# Nanobody substitutions against a bacterial HPt domain-containing protein

## The starting interface

The starting design was a 122-residue nanobody modeled against a mainly helical site on a bacterial HPt domain-containing protein. All structures and changes in binding described here were computed, and none was observed experimentally.

Target sequence: MEERRFKVYVDSELSEIVPVFLSNRRKDIELISRALESEDFESIKRVGHMMKGSGGGYGFDFITDLGRKIEEAAGKRDEVRVRRYMEELLLFLDTVEVVYR

Starting binder sequence: EVQLQASGGGLVQAGGSLRLSCAASGSIFLIYGMAWYRQSPGKERELVAKSVVEELFYADSVKGRFTISNDAAKNTVDLQMNSLKPEDTAVYYCNARALGKYSTTGRGEDVWGQGTQVTVSS

Computed backbone of the complex, before any changes:
Amino acid sequence: MEERRFKVYVDSELSEIVPVFLSNRRKDIELISRALESEDFESIKRVGHMMKGSGGGYGFDFITDLGRKIEEAAGKRDEVRVRRYMEELLLFLDTVEVVYR
Amino acid sequence: EVQLQASGGGLVQAGGSLRLSCAASGSIFLIYGMAWYRQSPGKERELVAKSVVEELFYADSVKGRFTISNDAAKNTVDLQMNSLKPEDTAVYYCNARALGKYSTTGRGEDVWGQGTQVTVSS
């Protein structure tokens, strides 16, 4: 049984930018992981806010949506939901196929 | 470091049931996927059941007979195997996608447990 994959279609002019953009999302994962251990929901909220603002220009609406959800959950200090959205982000990054056109 | 331990295998008559359990331990931040695979002699390892972010997948050959369930509080995933057939005889392996607590890459790892033998006799 094949693993599910996300496909994202991106203008080929962005081919050098998108890998850096996705790599930065992995840095966001590290930041949130450490912030959760110290219960620093303010930092998590800021990361979510920045993710929300960054995704739409490259066709990564899923990342914009996750950023919004993470920001909201952090504002409510809801660790369970933050962890859930982190799982979704990790899965997306592991399985996304970027198609340049 | 994340480690997996599988247990619960054994010998059972056709039509019987077994419950496999896989426990994850170590410095874990998140587990975002857990799965059971099996390998019969002379065949490639195949996916049996997978739990990924609340989504469940089953191989066609086990649908309706096997149930995967997880317990995030205990970091375990179980495979309830009912109505077992001789064709289910295999070594069963658990697998997890996990992000370690001290990761510096933001990348999950595939972690494999040791296999547990399931033998179904006629």

Numbering runs sequentially along each chain and follows no antibody scheme. Residues belong to the binder unless assigned to the target.

In the CDR1 loop, Phe29, Leu30 and Tyr32 covered a surface that included target Ser33, Leu36, Arg83, Met86, Glu87, Leu90 and Leu91. CDR2 met target Leu91 and the target's N-terminus. CDR3 paired Arg97 with target Asp94 and made backbone hydrogen bonds to target Arg26 and Glu30. Each candidate was built from, and compared with, the best design so far, called the baseline.

## CDR3 and CDR1 along the target helices

Asparagine in place of Lys101, glutamate in place of Ser103 and arginine in place of Gly106 made predicted binding far weaker. No reliable pose emerged. Lys101 and Ser103 had only grazed the target, whereas the Gly106 backbone had bonded to target Arg26 and Glu30. Arginine may have crowded that close approach, and the new glutamate may have been repelled by target Glu30.

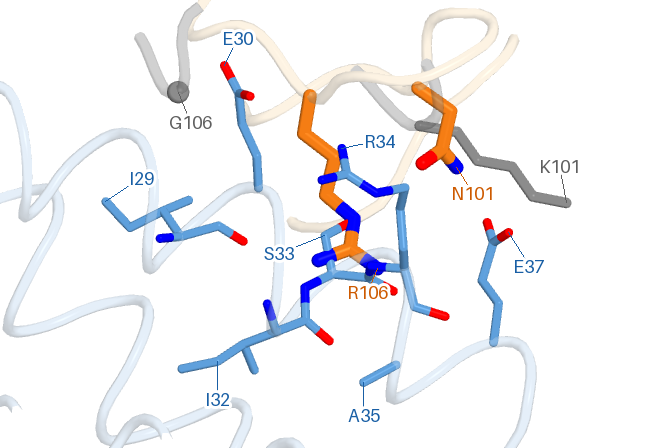
Arginine for Gly106 and asparagine for Lys101 are laid onto the baseline pose near target Glu30, Ser33 and Glu37, with old side chains gray, new ones orange and target residues blue. Here and below, any dashes link polar atoms that lie close in one sampled model; the text goes by what most predictions agree on, which may be fewer bonds.

In this binder, methionine in place of Phe29, glutamine in place of Arg97 and isoleucine in place of Thr105 left predicted binding about the same, and the baseline was retained. Methionine lay against target Glu30 and Ser33, giving up the phenylalanine's contacts with target Leu36 and Arg83. The salt bridge to target Asp94 and the backbone bond from position 105 also disappeared. A new hydrogen bond from Arg107 to the backbone of target Asp94 may have partly compensated.

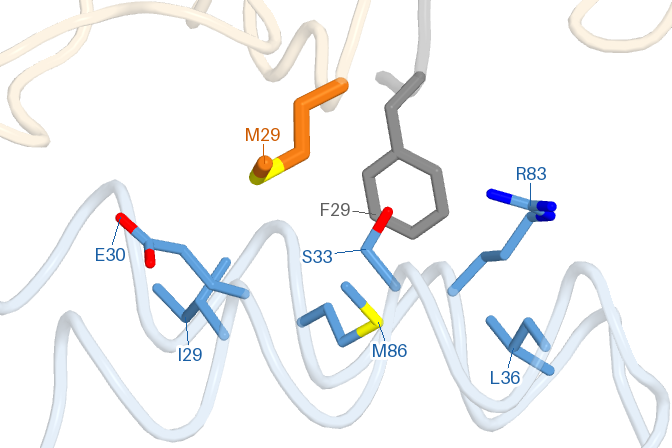
Methionine for Phe29 is shown with target Glu30, Ser33, Leu36 and Arg83.

Leucine in place of Gly33, with glutamate in place of Asp110, rendered the binder far less potent in the prediction. Neither original residue had a steady target contact, so lost contacts did not explain why no dependable pose was found. Leucine may have disturbed the shape of CDR1.

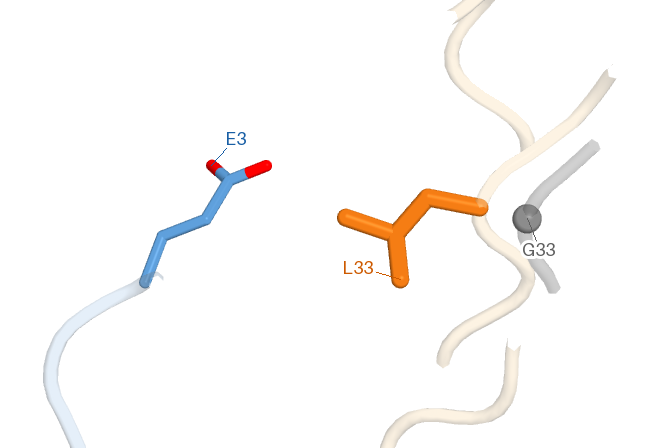
Leucine for Gly33 is laid onto the baseline pose near target Glu3.

When phenylalanine in place of Tyr32, tyrosine in place of Phe57 and isoleucine in place of Thr105 were modeled, the complex was greatly destabilized. Its pose became uncertain. Phenylalanine lacked the hydroxyl with which Tyr32 could bond to target Asp94, while position 57 gained a hydroxyl where it had rested on target Met1. Isoleucine at 105 had already appeared without an overall penalty, which cast more suspicion on the aromatic exchanges.

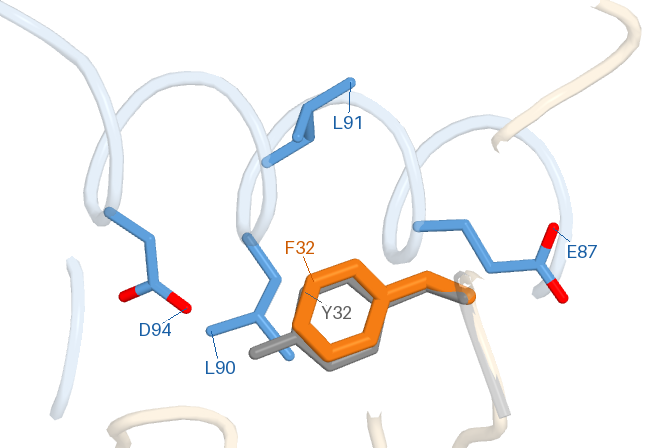
Phenylalanine for Tyr32 is shown with target Glu87, Leu90, Leu91 and Asp94.

Glutamine in place of Arg97, proline in place of Gly106 and valine in place of Gly108 gave a far worse predicted binder. The model could not place it with confidence. Since the glutamine had been tolerated in another combination, the glycines were likelier causes. Proline has no backbone NH to donate, and both replacements would restrict a loop running close to the target.

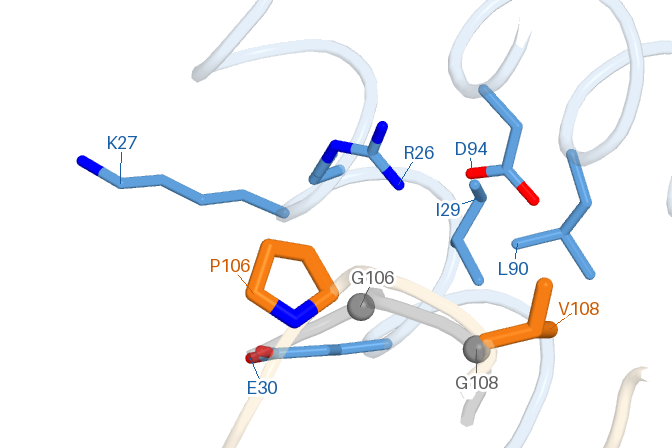
Proline for Gly106 and valine for Gly108 are laid onto the baseline pose near target Arg26, Glu30, Leu90 and Asp94.

The candidate with aspartate in place of Phe29, phenylalanine in place of Leu30 and tyrosine in place of Leu99 was predicted to be far less able to bind. It had no convincing pose. Aspartate put a charge where a ring had covered target Leu36. Both leucines had rested on target Leu90, where larger rings may not have fitted.

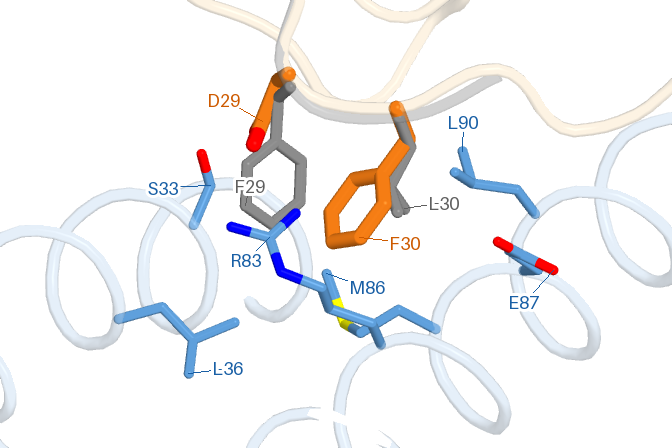
Aspartate for Phe29 and phenylalanine for Leu30 are laid onto the baseline pose near target Leu36, Arg83, Met86 and Leu90.

## CDR2 and the edges of the site

Isoleucine in place of Lys50, leucine in place of Glu55 and asparagine in place of Leu99 made computed binding much weaker. The binding position was unresolved. Lys50 had only brushed target Glu3, but Glu55 had formed a salt bridge with target Arg4, which leucine could not reproduce. Polar asparagine was also probably a poorer partner for target Leu90.

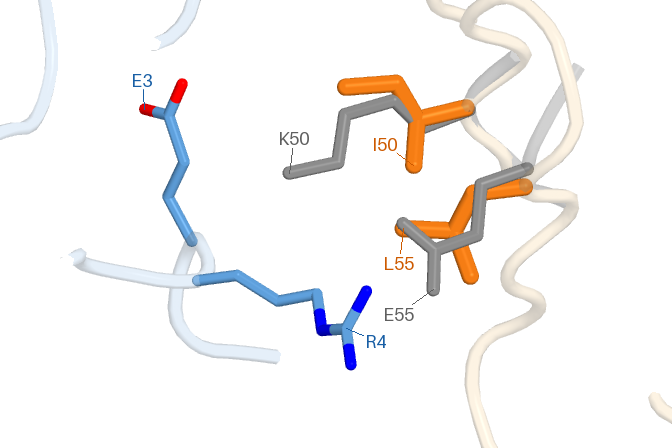
Leucine for Glu55 and isoleucine for Lys50 are laid onto the baseline pose near target Glu3 and Arg4.

In this binder, asparagine in place of Val52 and glutamate in place of Arg107 sharply reduced predicted binding. No trustworthy pose remained. Reversing the charge at 107 might have relieved repulsion from target Arg26, but Arg107 had also lain against that residue, and target Asp94 was nearby. Asparagine meanwhile replaced a nonpolar partner of target Leu91.

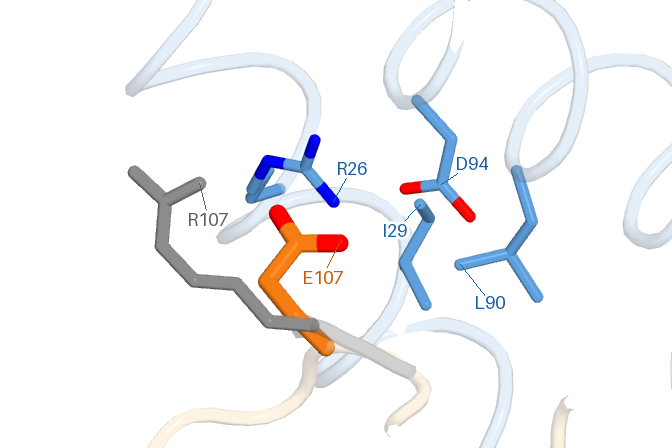
Glutamate for Arg107 is laid onto the baseline pose near target Arg26, Ile29, Leu90 and Asp94.

Serine in place of Phe29, asparagine in place of Ile31 and valine in place of Phe57 rendered the modeled binder far less potent. Its placement was unreliable. Ile31 had scarcely reached target Glu87, but the two phenylalanines had covered target Leu36 and Met1, respectively. Smaller side chains probably left too little nonpolar contact.

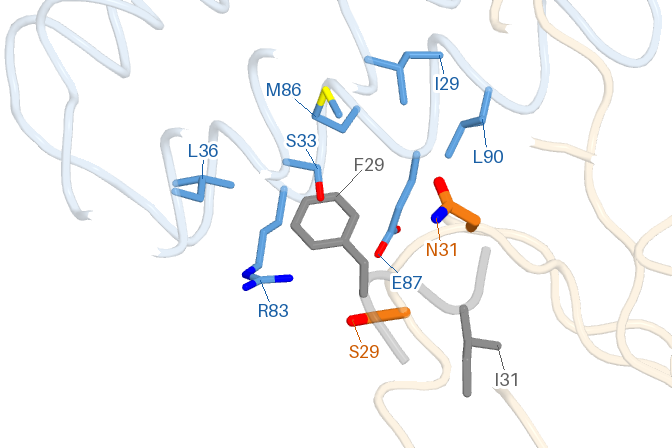
Serine for Phe29 and asparagine for Ile31 are laid onto the baseline pose near target Ser33, Leu36, Arg83 and Glu87.

## CDR1 and the surroundings of target Asp94

When glutamine in place of Tyr32, tyrosine in place of Arg97 and threonine in place of Ser103 were modeled, the complex was strongly destabilized. No pose was well supported. Ser103 had been peripheral, but both side chains bonded to target Asp94 were replaced at once. Their joint loss, or the bulk of a ring at 97, may have been responsible.

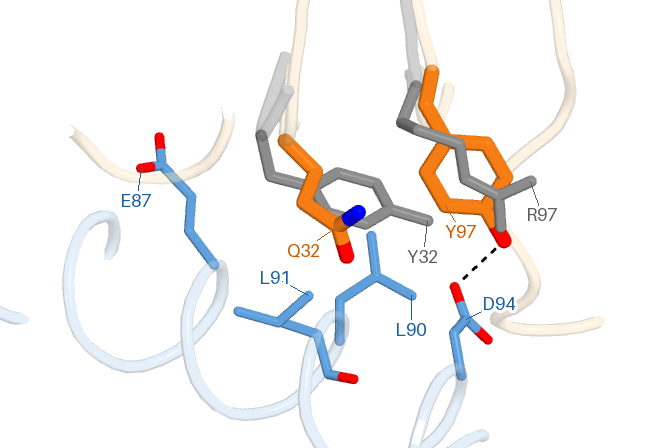
Glutamine for Tyr32 and tyrosine for Arg97 are shown with target Glu87, Leu90, Leu91 and Asp94.

Tyrosine in place of Leu30, aspartate in place of Glu55 and alanine in place of Thr105 produced a much worse binder in the prediction. Tyrosine kept the leucine's partners and added a hydrogen bond to target Ser33, but the pose shifted and Phe29 left target Leu36 and Arg83. The larger ring may have displaced its neighbor. The shorter aspartate lost the salt bridge to target Arg4, while alanine preserved the backbone bond to target Glu30.

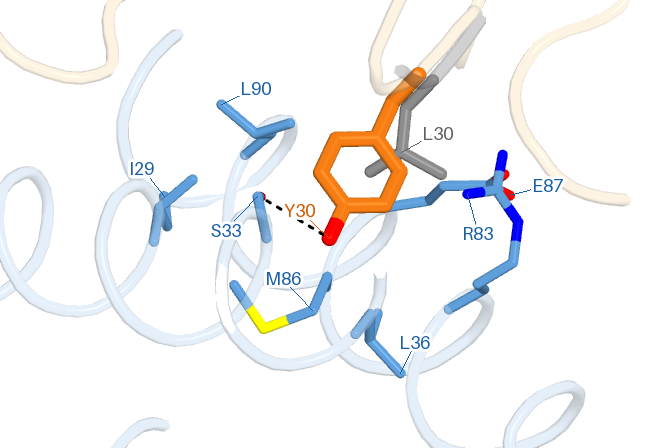
Tyrosine for Leu30 is shown with target Ser33, Arg83, Met86, Glu87 and Leu90.

The candidate with leucine in place of Phe57 and asparagine in place of Arg97 was expected to be less able to bind. It adopted a different pose, in which leucine had no steady contact and asparagine merely grazed target Met50. Losing both the contact with target Met1 and the salt bridge to target Asp94 may have freed the binder to reorient.

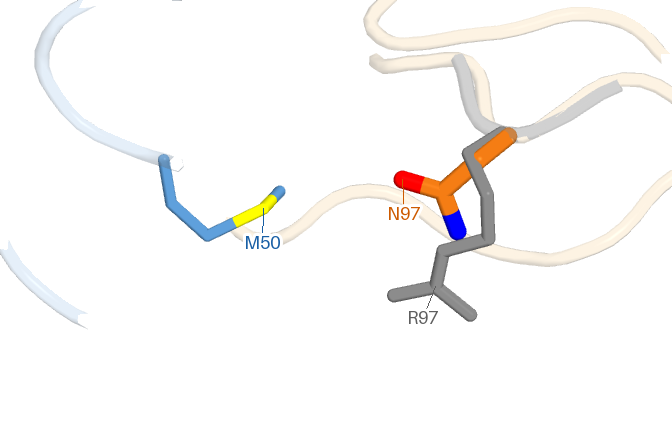
Asparagine for Arg97 is shown near target Met50, with the old binder laid onto the new pose.

Proline in place of Phe29, tyrosine in place of Phe57 and isoleucine in place of Leu99 made predicted binding far weaker. The model settled on no credible pose. Proline removed the ring from target Leu36 and constrained a backbone that had bonded to target Arg83. The other substitutions were milder chemically, although tyrosine at 57 had also featured in an earlier large decline.

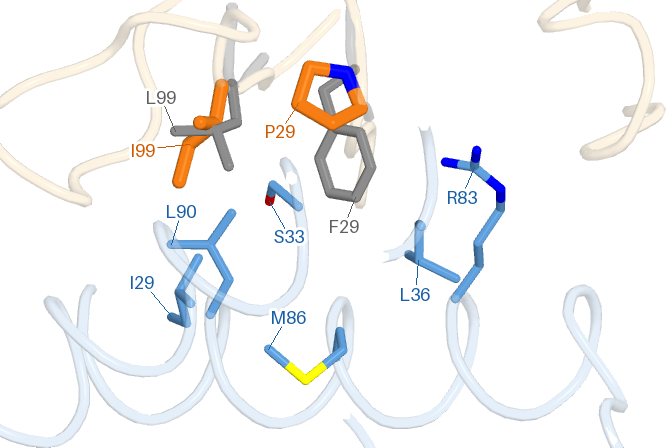
Proline for Phe29 and isoleucine for Leu99 are shown with target Leu36, Arg83, Met86 and Leu90.

In this binder, leucine in place of Phe29 and proline in place of Arg107 reduced computed binding. Like methionine, leucine lay against target Glu30 and Ser33 and no longer engaged target Leu36 or Arg83. Proline made only slight contact with target Arg26 and Asp94. Thr104 gained a hydrogen bond to target Glu30, but Thr105 and Gly106 lost theirs, suggesting that proline had reshaped the loop.

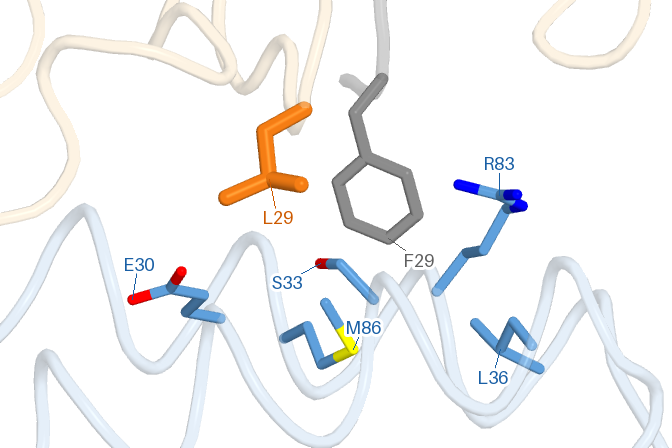
Leucine for Phe29 is shown with target Glu30, Ser33, Leu36 and Arg83.

Proline in place of Tyr32, with arginine in place of Lys101, rendered the binder more potent in the prediction, and this candidate became the baseline. Proline kept contact with target Glu87 and Leu90 but gave up target Leu91 and Asp94. Arginine formed a salt bridge with target Glu37, which lysine had only brushed.

The Ile31 backbone also gained a hydrogen bond to target Glu87, and framework Tyr37 bonded to the backbone of target Met1 and Glu2, while Val53 and Glu55 lost their packing against target Leu91 and Arg4, respectively. Proline may have set CDR1 in a favorable shape, and arginine offered longer reach, but their contributions were not separated.

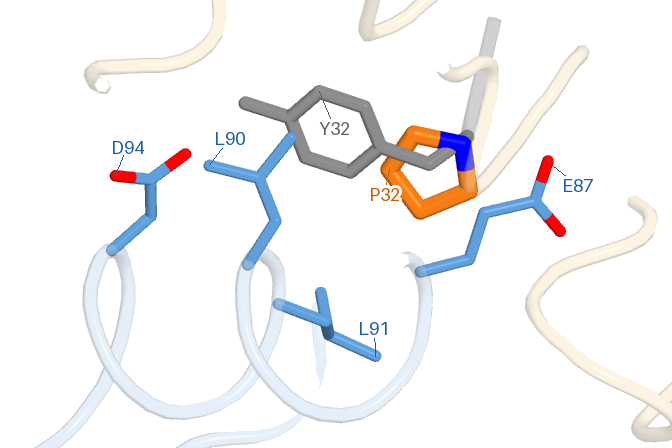
Proline for Tyr32 is shown with target Glu87, Leu90, Leu91 and Asp94.

## CDR3 and the loop margins

When valine in place of Ile28, asparagine in place of Tyr102 and glutamate in place of Asp110 were modeled, the complex was stabilized. All three were carried into the new baseline. Positions 28 and 102 had no steady target contact before or after, and either acid at 110 only grazed target Met1, so the contacts did not explain the gain. The glutamate's presence here did suggest that leucine at 33 had caused the earlier decline of that pair.

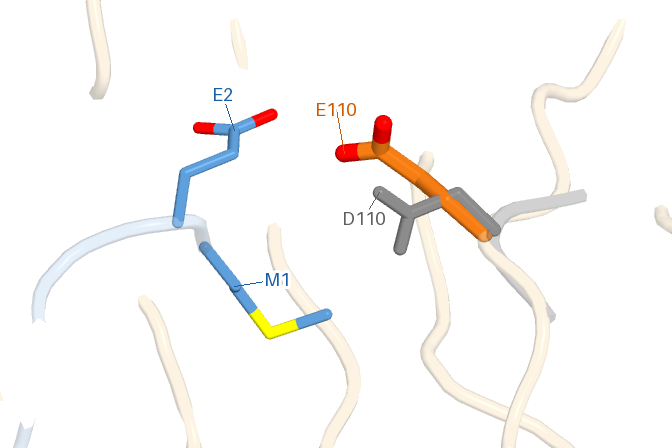
Glutamate for Asp110 is shown with target Met1 and Glu2.

Serine in place of Asn95 and arginine in place of Gly108 gave a far worse predicted binder. No reliable pose was obtained. Asn95 had been marginal to target Met1, whereas the Gly108 backbone bonded to target Asp94 in this baseline. Despite its complementary charge, arginine may have lacked room there.

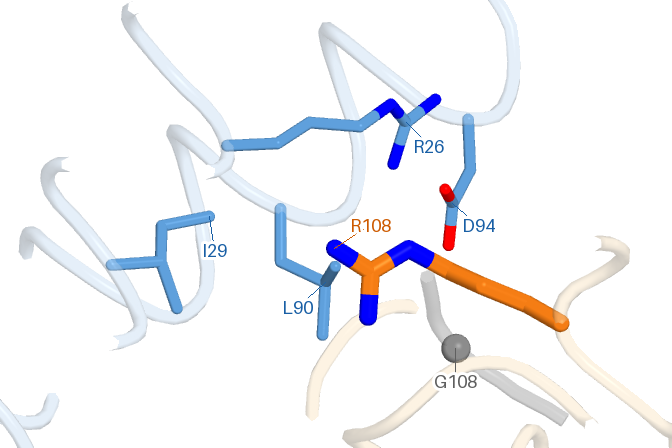
Arginine for Gly108 is laid onto the baseline pose near target Arg26, Ile29, Leu90 and Asp94.

The candidate with histidine in place of Pro32, isoleucine in place of Val52 and aspartate in place of Gly106 was predicted to be much less able to bind. Its pose was uncertain. Histidine removed the proline's backbone constraint, and isoleucine added bulk against target Leu91. Aspartate brought a negative charge near target Glu30 and, like the other replacements for Gly106, may have obstructed the backbone's approach.

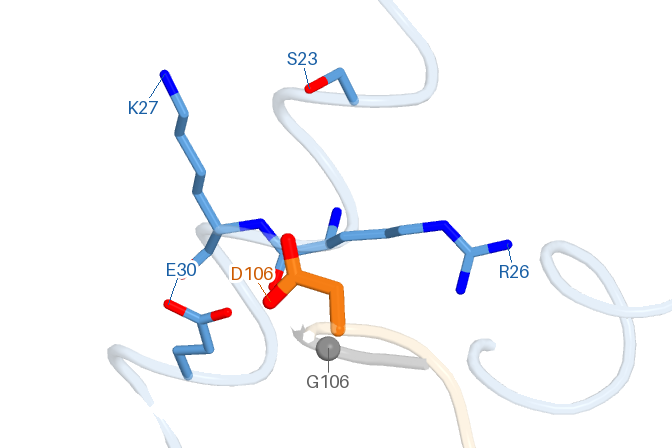
Aspartate for Gly106 is laid onto the baseline pose near target Ser23, Arg26, Lys27 and Glu30.

Lysine in place of Arg101 and proline in place of Gly108 made predicted binding far weaker. Lysine again only skimmed target Ser33 and Glu37. Proline lay against target Leu90 and Asp94 but lost the glycine's backbone hydrogen bond, plausibly because it has no NH. Pro32 also left target Glu87, and Ala35 and Tyr37 lost their contacts with target Met1, suggesting a wider loosening.

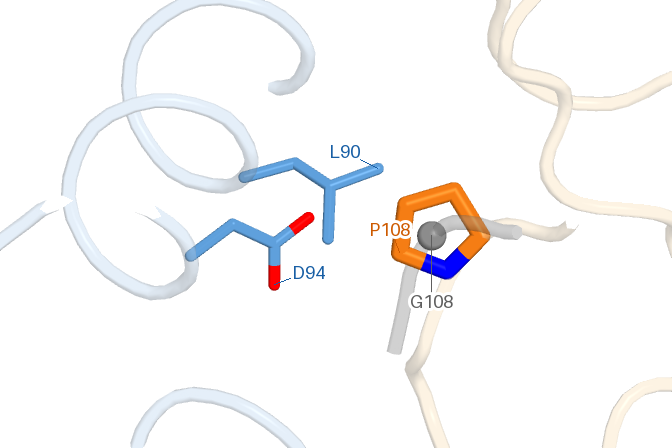
Proline for Gly108 is shown with target Leu90 and Asp94.

## The interface as a whole

The best design carried Val28, Pro32, Arg101, Asn102 and Glu110. It was predicted to bind far better than the starting design, with a confidently modeled interface.

Final binder sequence: EVQLQASGGGLVQAGGSLRLSCAASGSVFLIPGMAWYRQSPGKERELVAKSVVEELFYADSVKGRFTISNDAAKNTVDLQMNSLKPEDTAVYYCNARALGRNSTTGRGEEVWGQGTQVTVSS

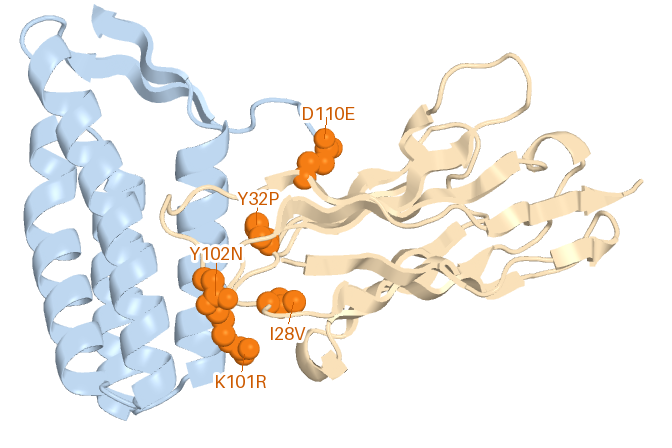
The final complex is shown with the target pale blue, the binder pale orange and side chains that differ from the start as orange spheres.

Because substitutions were always combined, the preferences at individual positions remain inferences. The predictions favored a nonpolar core: Phe29 against target Ile29, Ile32, Ser33, Leu36 and Arg83, Leu30, Pro32 and Leu99 around target Leu90, and Val52 on target Leu91. Methionine at 29 was tolerated in one combination. Around this core they favored long, positive side chains, with Arg101 against target Glu37 and Arg97 paired with target Asp94, although that salt bridge was not indispensable.

Backbone hydrogen bonds completed the modeled interface, from Phe29 and Ile31 to target Arg83 and Glu87, and from Thr105, Gly106 and Gly108 to target Arg26, Glu30 and Asp94. Tyr37 held the backbone of target Met1. The predictions disfavored every candidate that replaced glycine at 33, 106 or 108, put a small or polar residue at 29, or put an aromatic ring at 30. They also gave no support to replacing Arg107 merely because it lay near the like charge of target Arg26.